# Reading a nanobody interface on a Microscilla lipocalin-like protein

The surface this nanobody covers combines a methionine-rich helical region, hydrophobic strands and neighboring loops, with scattered lysines and glutamines offering polar contacts. It belongs to a lipocalin-like domain-containing protein from Microscilla.

Target sequence: MLVAFTACGGSGDPKATLTSTPWALDIDAAMKDMPKEQLEKMPKAMLEKITEGLKKTRFNFKKDGTMEMTGGPMGKSLTGSWKLSDDGKTLTMTQGEGGEAIQNKIVELSSKKLVFEADNNGKKTKAVLVPAK

Starting nanobody: QVQLQESGGGLVQAGGSLRLSCAASGTSFTPIYMGWYRQAPGKERELVAGILPDGYTYYADSVKSRFTISRDNAKNTVYLQMNSLKPEDTAVYYCAAMLLGGYLSFYWGQGTQVTVSS

In silico complex, binder last:
């Protein structure tokens, strides 16, 4: 008699899921919280360069606790750190050496999607990332 | 927390010069955009100059040839050299930065007053 076996999809090993693939930003979701009025006053060429840089950016969550951003507008990698809580619900990240840690609530984490949100200076922001190819 | 702090504002006679500085603290990540904006009383905040990490720059027509934006990526600092100042340049000047640290964020400084007397 087989005992019923429940497999946890997506959240069974959150660290393995985070480190399994480079992640890319969902540009439309990222731009949703930007100050639209000020962005509309930027020249089209500048916005295009920013957008192309965002499309090329990859986030790598490494098993040693480093987070690496590559492909960005500087053409060099930038390194931060990350830590996932034991329950898989809190992602803490730093923005480079000397940056303050920001705690992010994980809204969704699967092999297909990573969504988290943070309180950033009194404003809640959401990041939507997808596996990069 | 990421914070932007402007400095270098003040009172200056028409034709004079000022140099504004703005340092980003709380991050070592290079901002993917930094810019200077200004707002005169009763007016909308307007972009004065912007700069990307590769050195690409933008200037509003009203300040072209008189103002120069530059950045020091190692210090996460942006500068605005303002020459040949005119009374119509009087405004609060705000630094802004766009960062990517997992999510895209836009930060404002608190502003520094520039007053150009005739």

Every structure and outcome here is a computed view of the interface, not a laboratory measurement. Each trial mutates the template, meaning the best design so far. Residues are numbered sequentially along each chain, without an antibody numbering scheme.

## 1. p.Tyr33Lys

Does p.Tyr33Lys send predicted binding up, send it down, or leave it flat?

Flat. In CDR1, lysine lies against target Met42, Met46 and Ile50 as tyrosine does, so its hydrocarbon stem may substitute for the ring. The starting design remains the template.

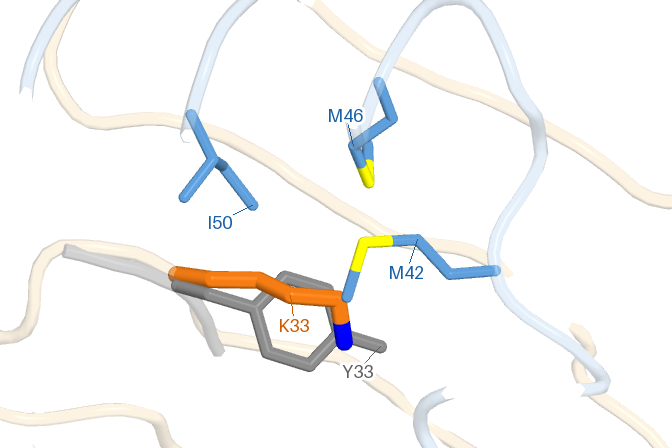
Close-up of p.Tyr33Lys with target Met42, Met46 and Ile50, showing the old side chain in gray, the new in orange and target residues in blue. Here and below, any dashes link polar atoms that lie close in one sampled model; the text goes by what most predictions agree on, which may be fewer bonds.

## 2. p.Thr57Arg

Is p.Thr57Arg a good idea or a bad idea for binding?

Neither, really: predicted binding holds steady. Both side chains at this CDR2 position only graze target Met46, and arginine finds no charged partner.

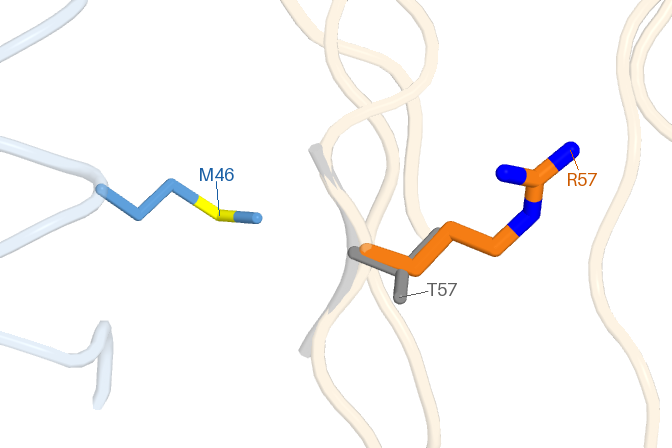
The p.Thr57Arg site beside target Met46.

## 3. p.Ser105Thr

Is p.Ser105Thr an improvement or a regression over the template?

A predicted regression. This CDR3 residue skims target Met34 and Asn120, and threonine also brushes Thr125, which hardly explains the decline. Elsewhere, binder Glu44 loses its salt bridge to target Lys41.

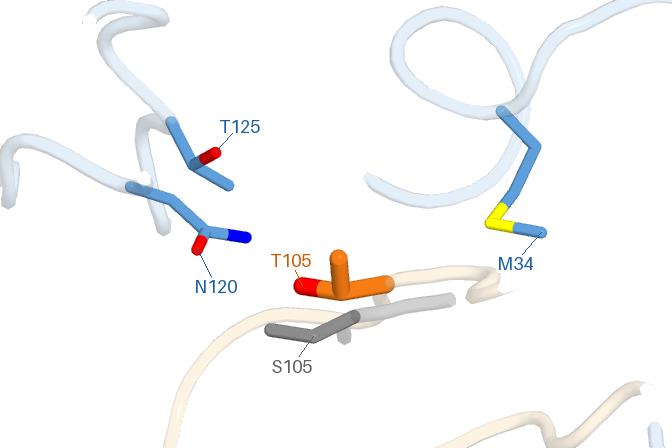
The p.Ser105Thr site with target Met34, Asn120 and Thr125.

## 4. p.Tyr33His + p.Gly101Ile + p.Phe106Thr + p.Tyr107His

Do these mutations impair binding?

No; predicted binding is left intact. Binder His33 gives up target Ile50, while CDR3 Ile101 reaches target Gln95. Binder Thr106 trades target Met34 for Gln38 and a backbone hydrogen bond to Asn121. Binder position 107 switches its hydrogen bonding from target Asn120 to Gln38. Gains and losses may cancel.

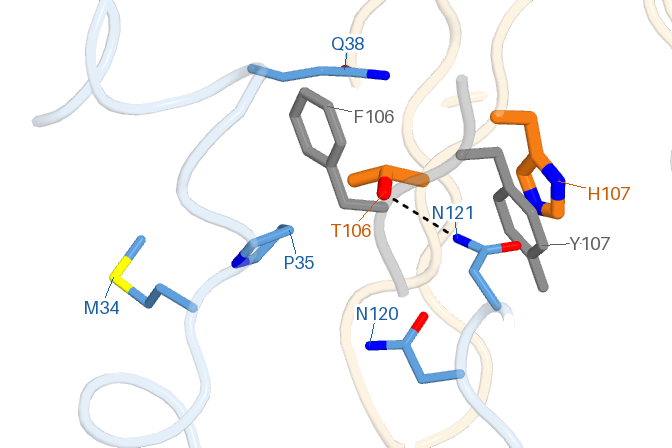
The p.Phe106Thr + p.Tyr107His sites with target Met34, Pro35, Gln38, Asn120 and Asn121.

## 5. p.Leu52Met + p.Gly101Arg + p.Gly102Asp + p.Leu104Val

Up, down or flat: where does this combination take binding?

Flat, by prediction. Binder Met52 and Val104 keep the leucines' partners. Replacing CDR3 glycines that make little contact, Arg101 forms a salt bridge with target Glu100, and Asp102 hydrogen-bonds to target Asn104. Lost CDR1 hydrogen bonds to target Gln95 and Glu100 may offset these additions.

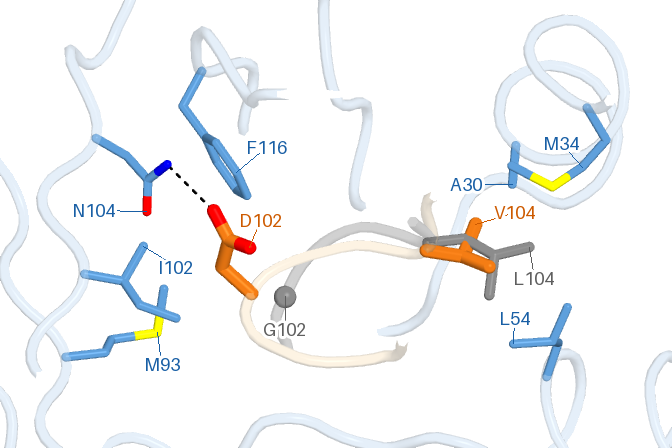
The p.Gly102Asp + p.Leu104Val sites with target Ala30, Met34, Leu54, Ile102, Asn104 and Phe116.

## 6. p.Tyr56Phe

Good idea or bad idea for binding: p.Tyr56Phe?

Neither; modelled binding stays level. The CDR2 ring still rests against target Met46 and Lys49, suggesting that the hydroxyl contributes little.

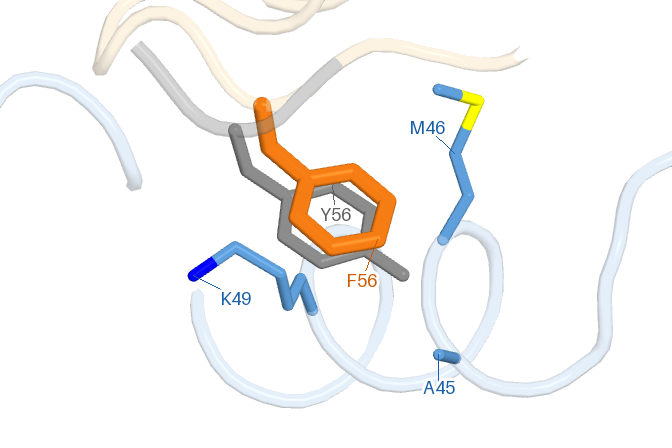
The p.Tyr56Phe site with target Ala45, Met46 and Lys49.

## 7. p.Tyr33Arg

For binding, is p.Tyr33Arg an improvement or a regression?

Neither; it is predicted to perform on par. Arginine keeps target Met42 and Ile50 but loses Met46. As with lysine, a long stem appears adequate at this CDR1 position.

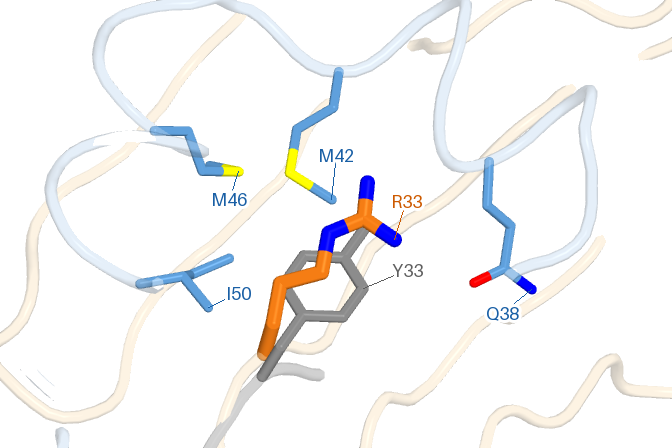
The p.Tyr33Arg site with target Gln38, Met42, Met46 and Ile50.

## 8. p.Pro53Leu + p.Leu100Phe + p.Tyr107Arg

Does this set impair binding?

Yes, predicted binding is impaired. CDR2 Leu53 keeps target Met74 but loses Pro73. In CDR3, Phe100 adds target Leu25 to leucine's hydrophobic partners, and binder Arg107 preserves the hydrogen bond to target Asn120. Extra bulk may shift the fit, but no mutation can be singled out.

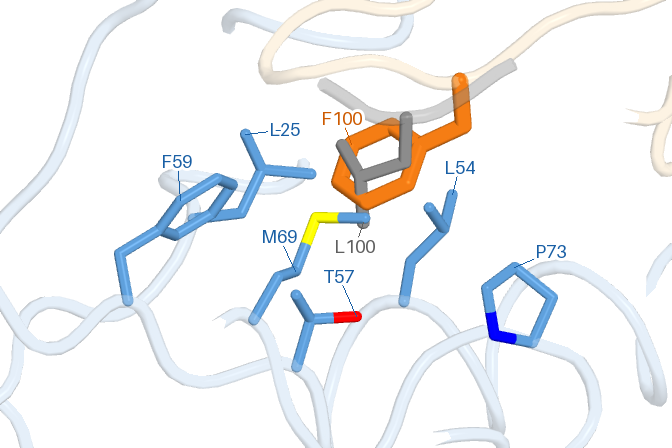
The p.Leu100Phe site among target Leu25, Leu54, Thr57, Phe59 and Met69.

## 9. p.Tyr33Lys + p.Asp54Ser + p.Tyr56Phe + p.Leu99Tyr

Is binding up, down or flat with these mutations?

Sharply down, by prediction. The variant cannot be placed reliably, so its contacts are unknown. Since p.Tyr33Lys and p.Tyr56Phe are each tolerated alone, suspicion falls on the others or on the combination. Binder Ser54 lacks the charge that pairs with target Lys49, and Tyr99 adds bulk where CDR3 only grazes target Gln95.

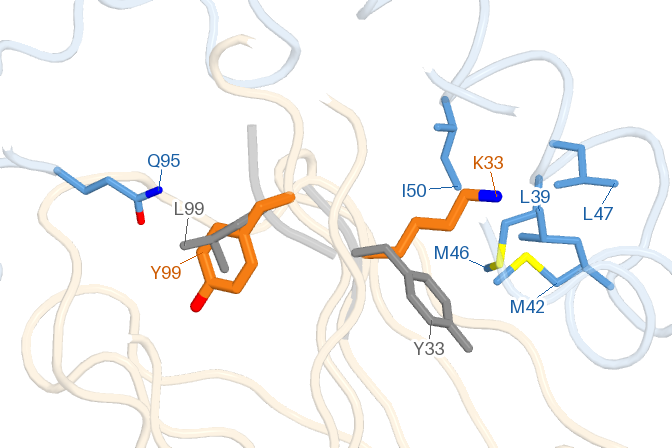
The p.Tyr33Lys + p.Leu99Tyr sites laid onto the template's pose, with target Met42, Met46, Ile50 and Gln95.

## 10. p.Leu52Gln

Is p.Leu52Gln a good idea or a bad one?

A bad idea in the prediction; binding drops. CDR2 leucine sits against target Met46, Lys49 and Ile50. Glutamine hydrogen-bonds to the target's Met46 backbone but loses Ile50, and some CDR1 hydrogen bonds disappear. A polar amide probably suits this greasy helix face poorly.

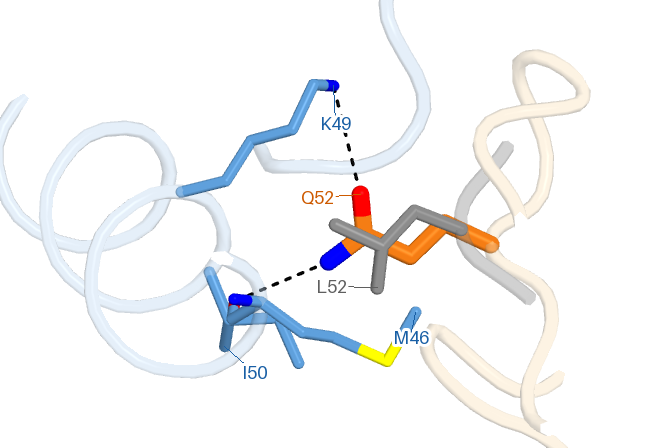
The p.Leu52Gln site with target Met46, Lys49 and Ile50.

## 11. p.Thr27Ile + p.Gly50Pro + p.Leu52Trp + p.Leu100Phe

Is this variant an improvement or a regression?

A large predicted regression. CDR1 Ile27 loses threonine's hydrogen bonds to target Gln95. In CDR2, Pro50 meets target Met46 and Trp52 keeps leucine's partners. Binder Phe100 trades target Phe59 for Leu25 and Pro73. Crowding or backbone strain from proline could contribute, though neither is isolated.

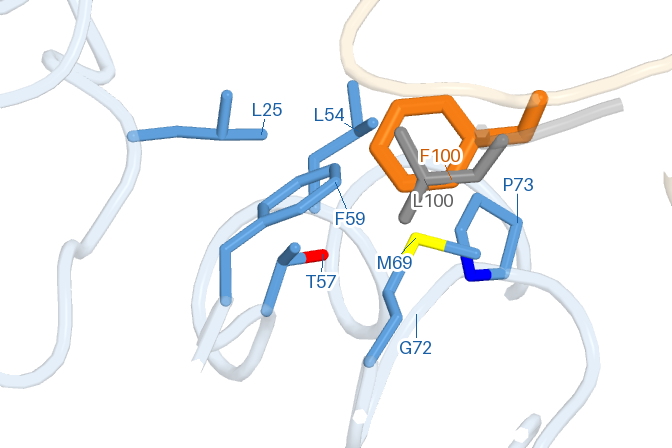
The p.Leu100Phe site with target Leu25, Leu54, Phe59, Met69 and Pro73.

## 12. p.Ser28Thr + p.Thr30Met + p.Tyr58Ile

Do these mutations weaken binding?

Yes, modelled binding is weaker. Binder position 28 moves from target Gln95, Gly96 and Glu97 to Met93 and Thr94. Binder Met30 keeps target Met74, adding Leu78 and a backbone hydrogen bond to Gln95. CDR2 Ile58 retains target Pro43 and Met46. The shifted CDR1 may fit less well.

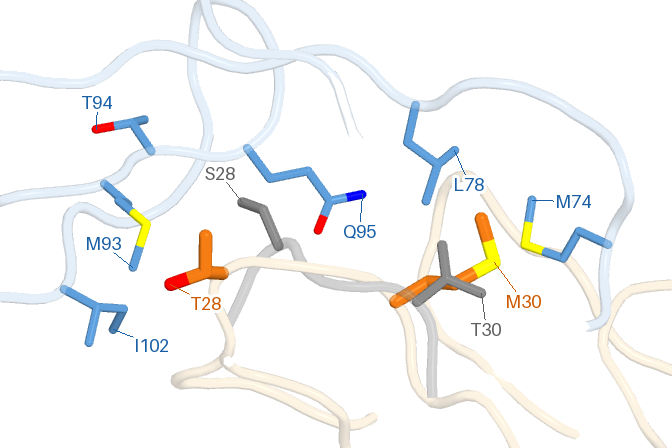
The p.Ser28Thr + p.Thr30Met sites, with the old binder laid onto the new pose, beside target Met74, Leu78, Met93, Thr94 and Gln95.

## 13. p.Phe106Trp

Up, down or flat: how does p.Phe106Trp affect binding?

Up, by prediction. CDR3 tryptophan keeps phenylalanine's contacts with target Met34 and Pro35 and extends to Gln38 and Met42. The larger ring probably covers this surface more fully. This variant becomes the template.

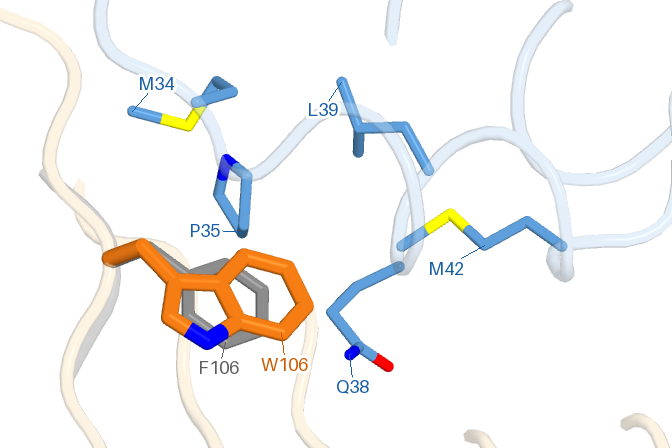
The p.Phe106Trp site with target Met34, Pro35, Gln38 and Met42.

## 14. p.Ser28Thr + p.Pro53Ala + p.Leu99Ile + p.Gly101Asp

Is this combination a good idea or a bad idea?

A good idea, as predicted affinity rises. Binder Thr28 hydrogen-bonds to target Gln95, replacing serine's bonds to the target backbone. Binder position 53 switches from target Met74 to Pro73, while CDR3 Ile99 and Asp101 make little contact. Nearby, binder Thr30 gains target Pro73 and binder Ile32 gains target Ile50. The contacts reveal no single cause, and all four mutations enter the template.

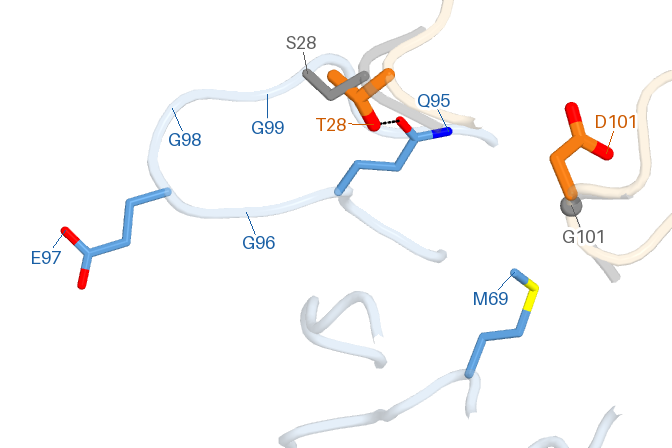
The p.Ser28Thr + p.Gly101Asp sites with target Met69, Gln95, Gly96 and Glu97.

## 15. p.Gly102Pro

Is p.Gly102Pro an improvement or a regression over the template?

Neither; computed binding is on par. Where CDR3 glycine makes only slight contact, proline meets target Phe59, Met93 and Phe116. However, binder Tyr103 loses contact with target Asn104 and Glu117 and its hydrogen bond to Ala118, possibly cancelling the gain. The template keeps glycine.

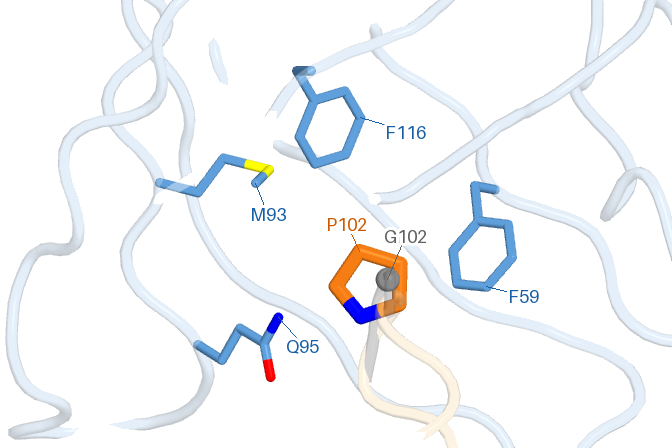
The p.Gly102Pro site with target Phe59, Met93, Gln95 and Phe116.

## 16. p.Thr28Asn + p.Phe29Ala + p.Thr30Ile

Do these CDR1 mutations impair binding?

No, they improve predicted binding. Binder position 28 leaves target Gln95 for a backbone hydrogen bond to Lys76. Binder Ile30 keeps target Pro73 and adds Lys76, while binder Ala29 largely gives up the ring's contacts with target Met69, Leu78 and Gln95. CDR1 may sit better against the target's Pro73–Lys76 loop. All three mutations join the template.

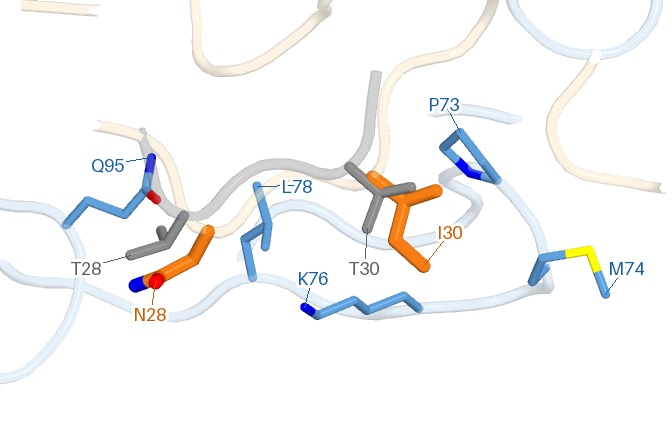
The p.Thr28Asn + p.Thr30Ile sites with target Pro73, Met74, Lys76, Leu78 and Gln95.

## 17. p.Thr27Gly + p.Ala53Gln + p.Ser105Gly

Does binding go up, go down or stay flat with this set?

Down, by prediction. Binder positions 27 and 105 make little contact before or after, and Gln53 still meets target Met74. However, binder Asn28 loses its bond to target Lys76, and binder Ile30 loses target Pro73. The glycines may loosen the loops.

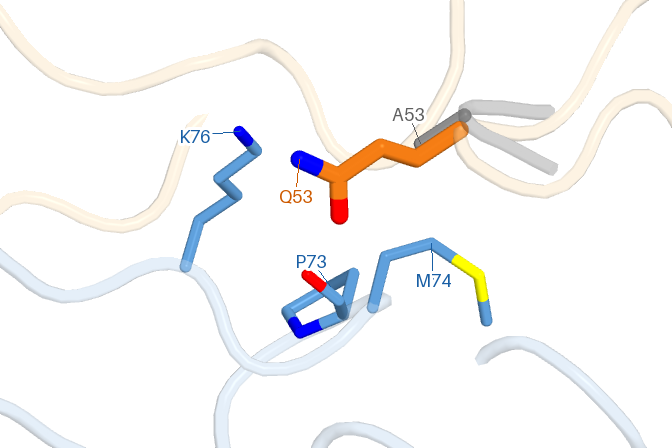
The p.Ala53Gln site with target Pro73, Met74 and Lys76.

## 18. p.Ile30Arg + p.Ala53Gly + p.Asp54Leu + p.Tyr56Val

Are these mutations a good idea or a bad idea?

A bad idea, as expected binding drops. Binder Arg30 puts a positive charge near target Lys76, formerly isoleucine's packing partner. In CDR2, Leu54 trades the salt bridge with target Lys49 for contact with Met74, which binder Gly53 now only grazes. Binder Val56 loses target Met46. Poorer charge matching and lost packing may both contribute.

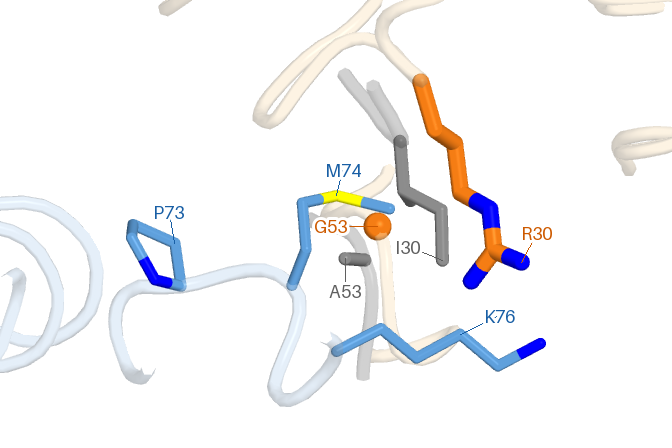
The p.Ile30Arg + p.Ala53Gly sites with target Pro73, Met74 and Lys76.

## What this target wants from a binder

The best design comes from trial 16 and is predicted to bind far better than the start, with a confidently modelled interface. It carries p.Ser28Asn + p.Phe29Ala + p.Thr30Ile + p.Pro53Ala + p.Leu99Ile + p.Gly101Asp + p.Phe106Trp.

Final nanobody: QVQLQESGGGLVQAGGSLRLSCAASGTNAIPIYMGWYRQAPGKERELVAGILADGYTYYADSVKSRFTISRDNAKNTVYLQMNSLKPEDTAVYYCAAMILDGYLSWYWGQGTQVTVSS

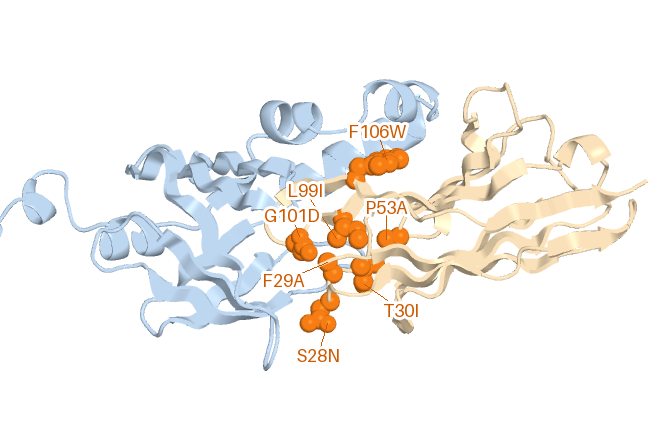
The final complex, with the target in pale blue, the binder in pale orange and side chains that differ from the start as orange spheres.

The predictions favor broad hydrophobic coverage by CDR3. Tryptophan at binder position 106, spanning target Pro35, Gln38 and Met42, is the only gain traced to a single mutation. Binder Leu100 and Leu104 supply aliphatic packing, while Tyr103, never varied, lies across the target strands and hydrogen-bonds to them.

In CDR2, they favor a medium-sized hydrophobic residue at position 52, a ring at 56 and, less certainly, aspartate at 54 facing target Lys49. In CDR1, they favor Asn28, Ala29 and Ile30 together, beside the target's Pro73–Lys76 loop. Binder position 33 tolerates lysine or arginine, and 57 tolerates arginine.

The predictions argue against binder Gln52 and Thr105, each unfavorable alone. Evidence from combined mutations also cautions against phenylalanine at binder position 100, removing the charge at 54, and placing a positive side chain at 30 beside target Lys76.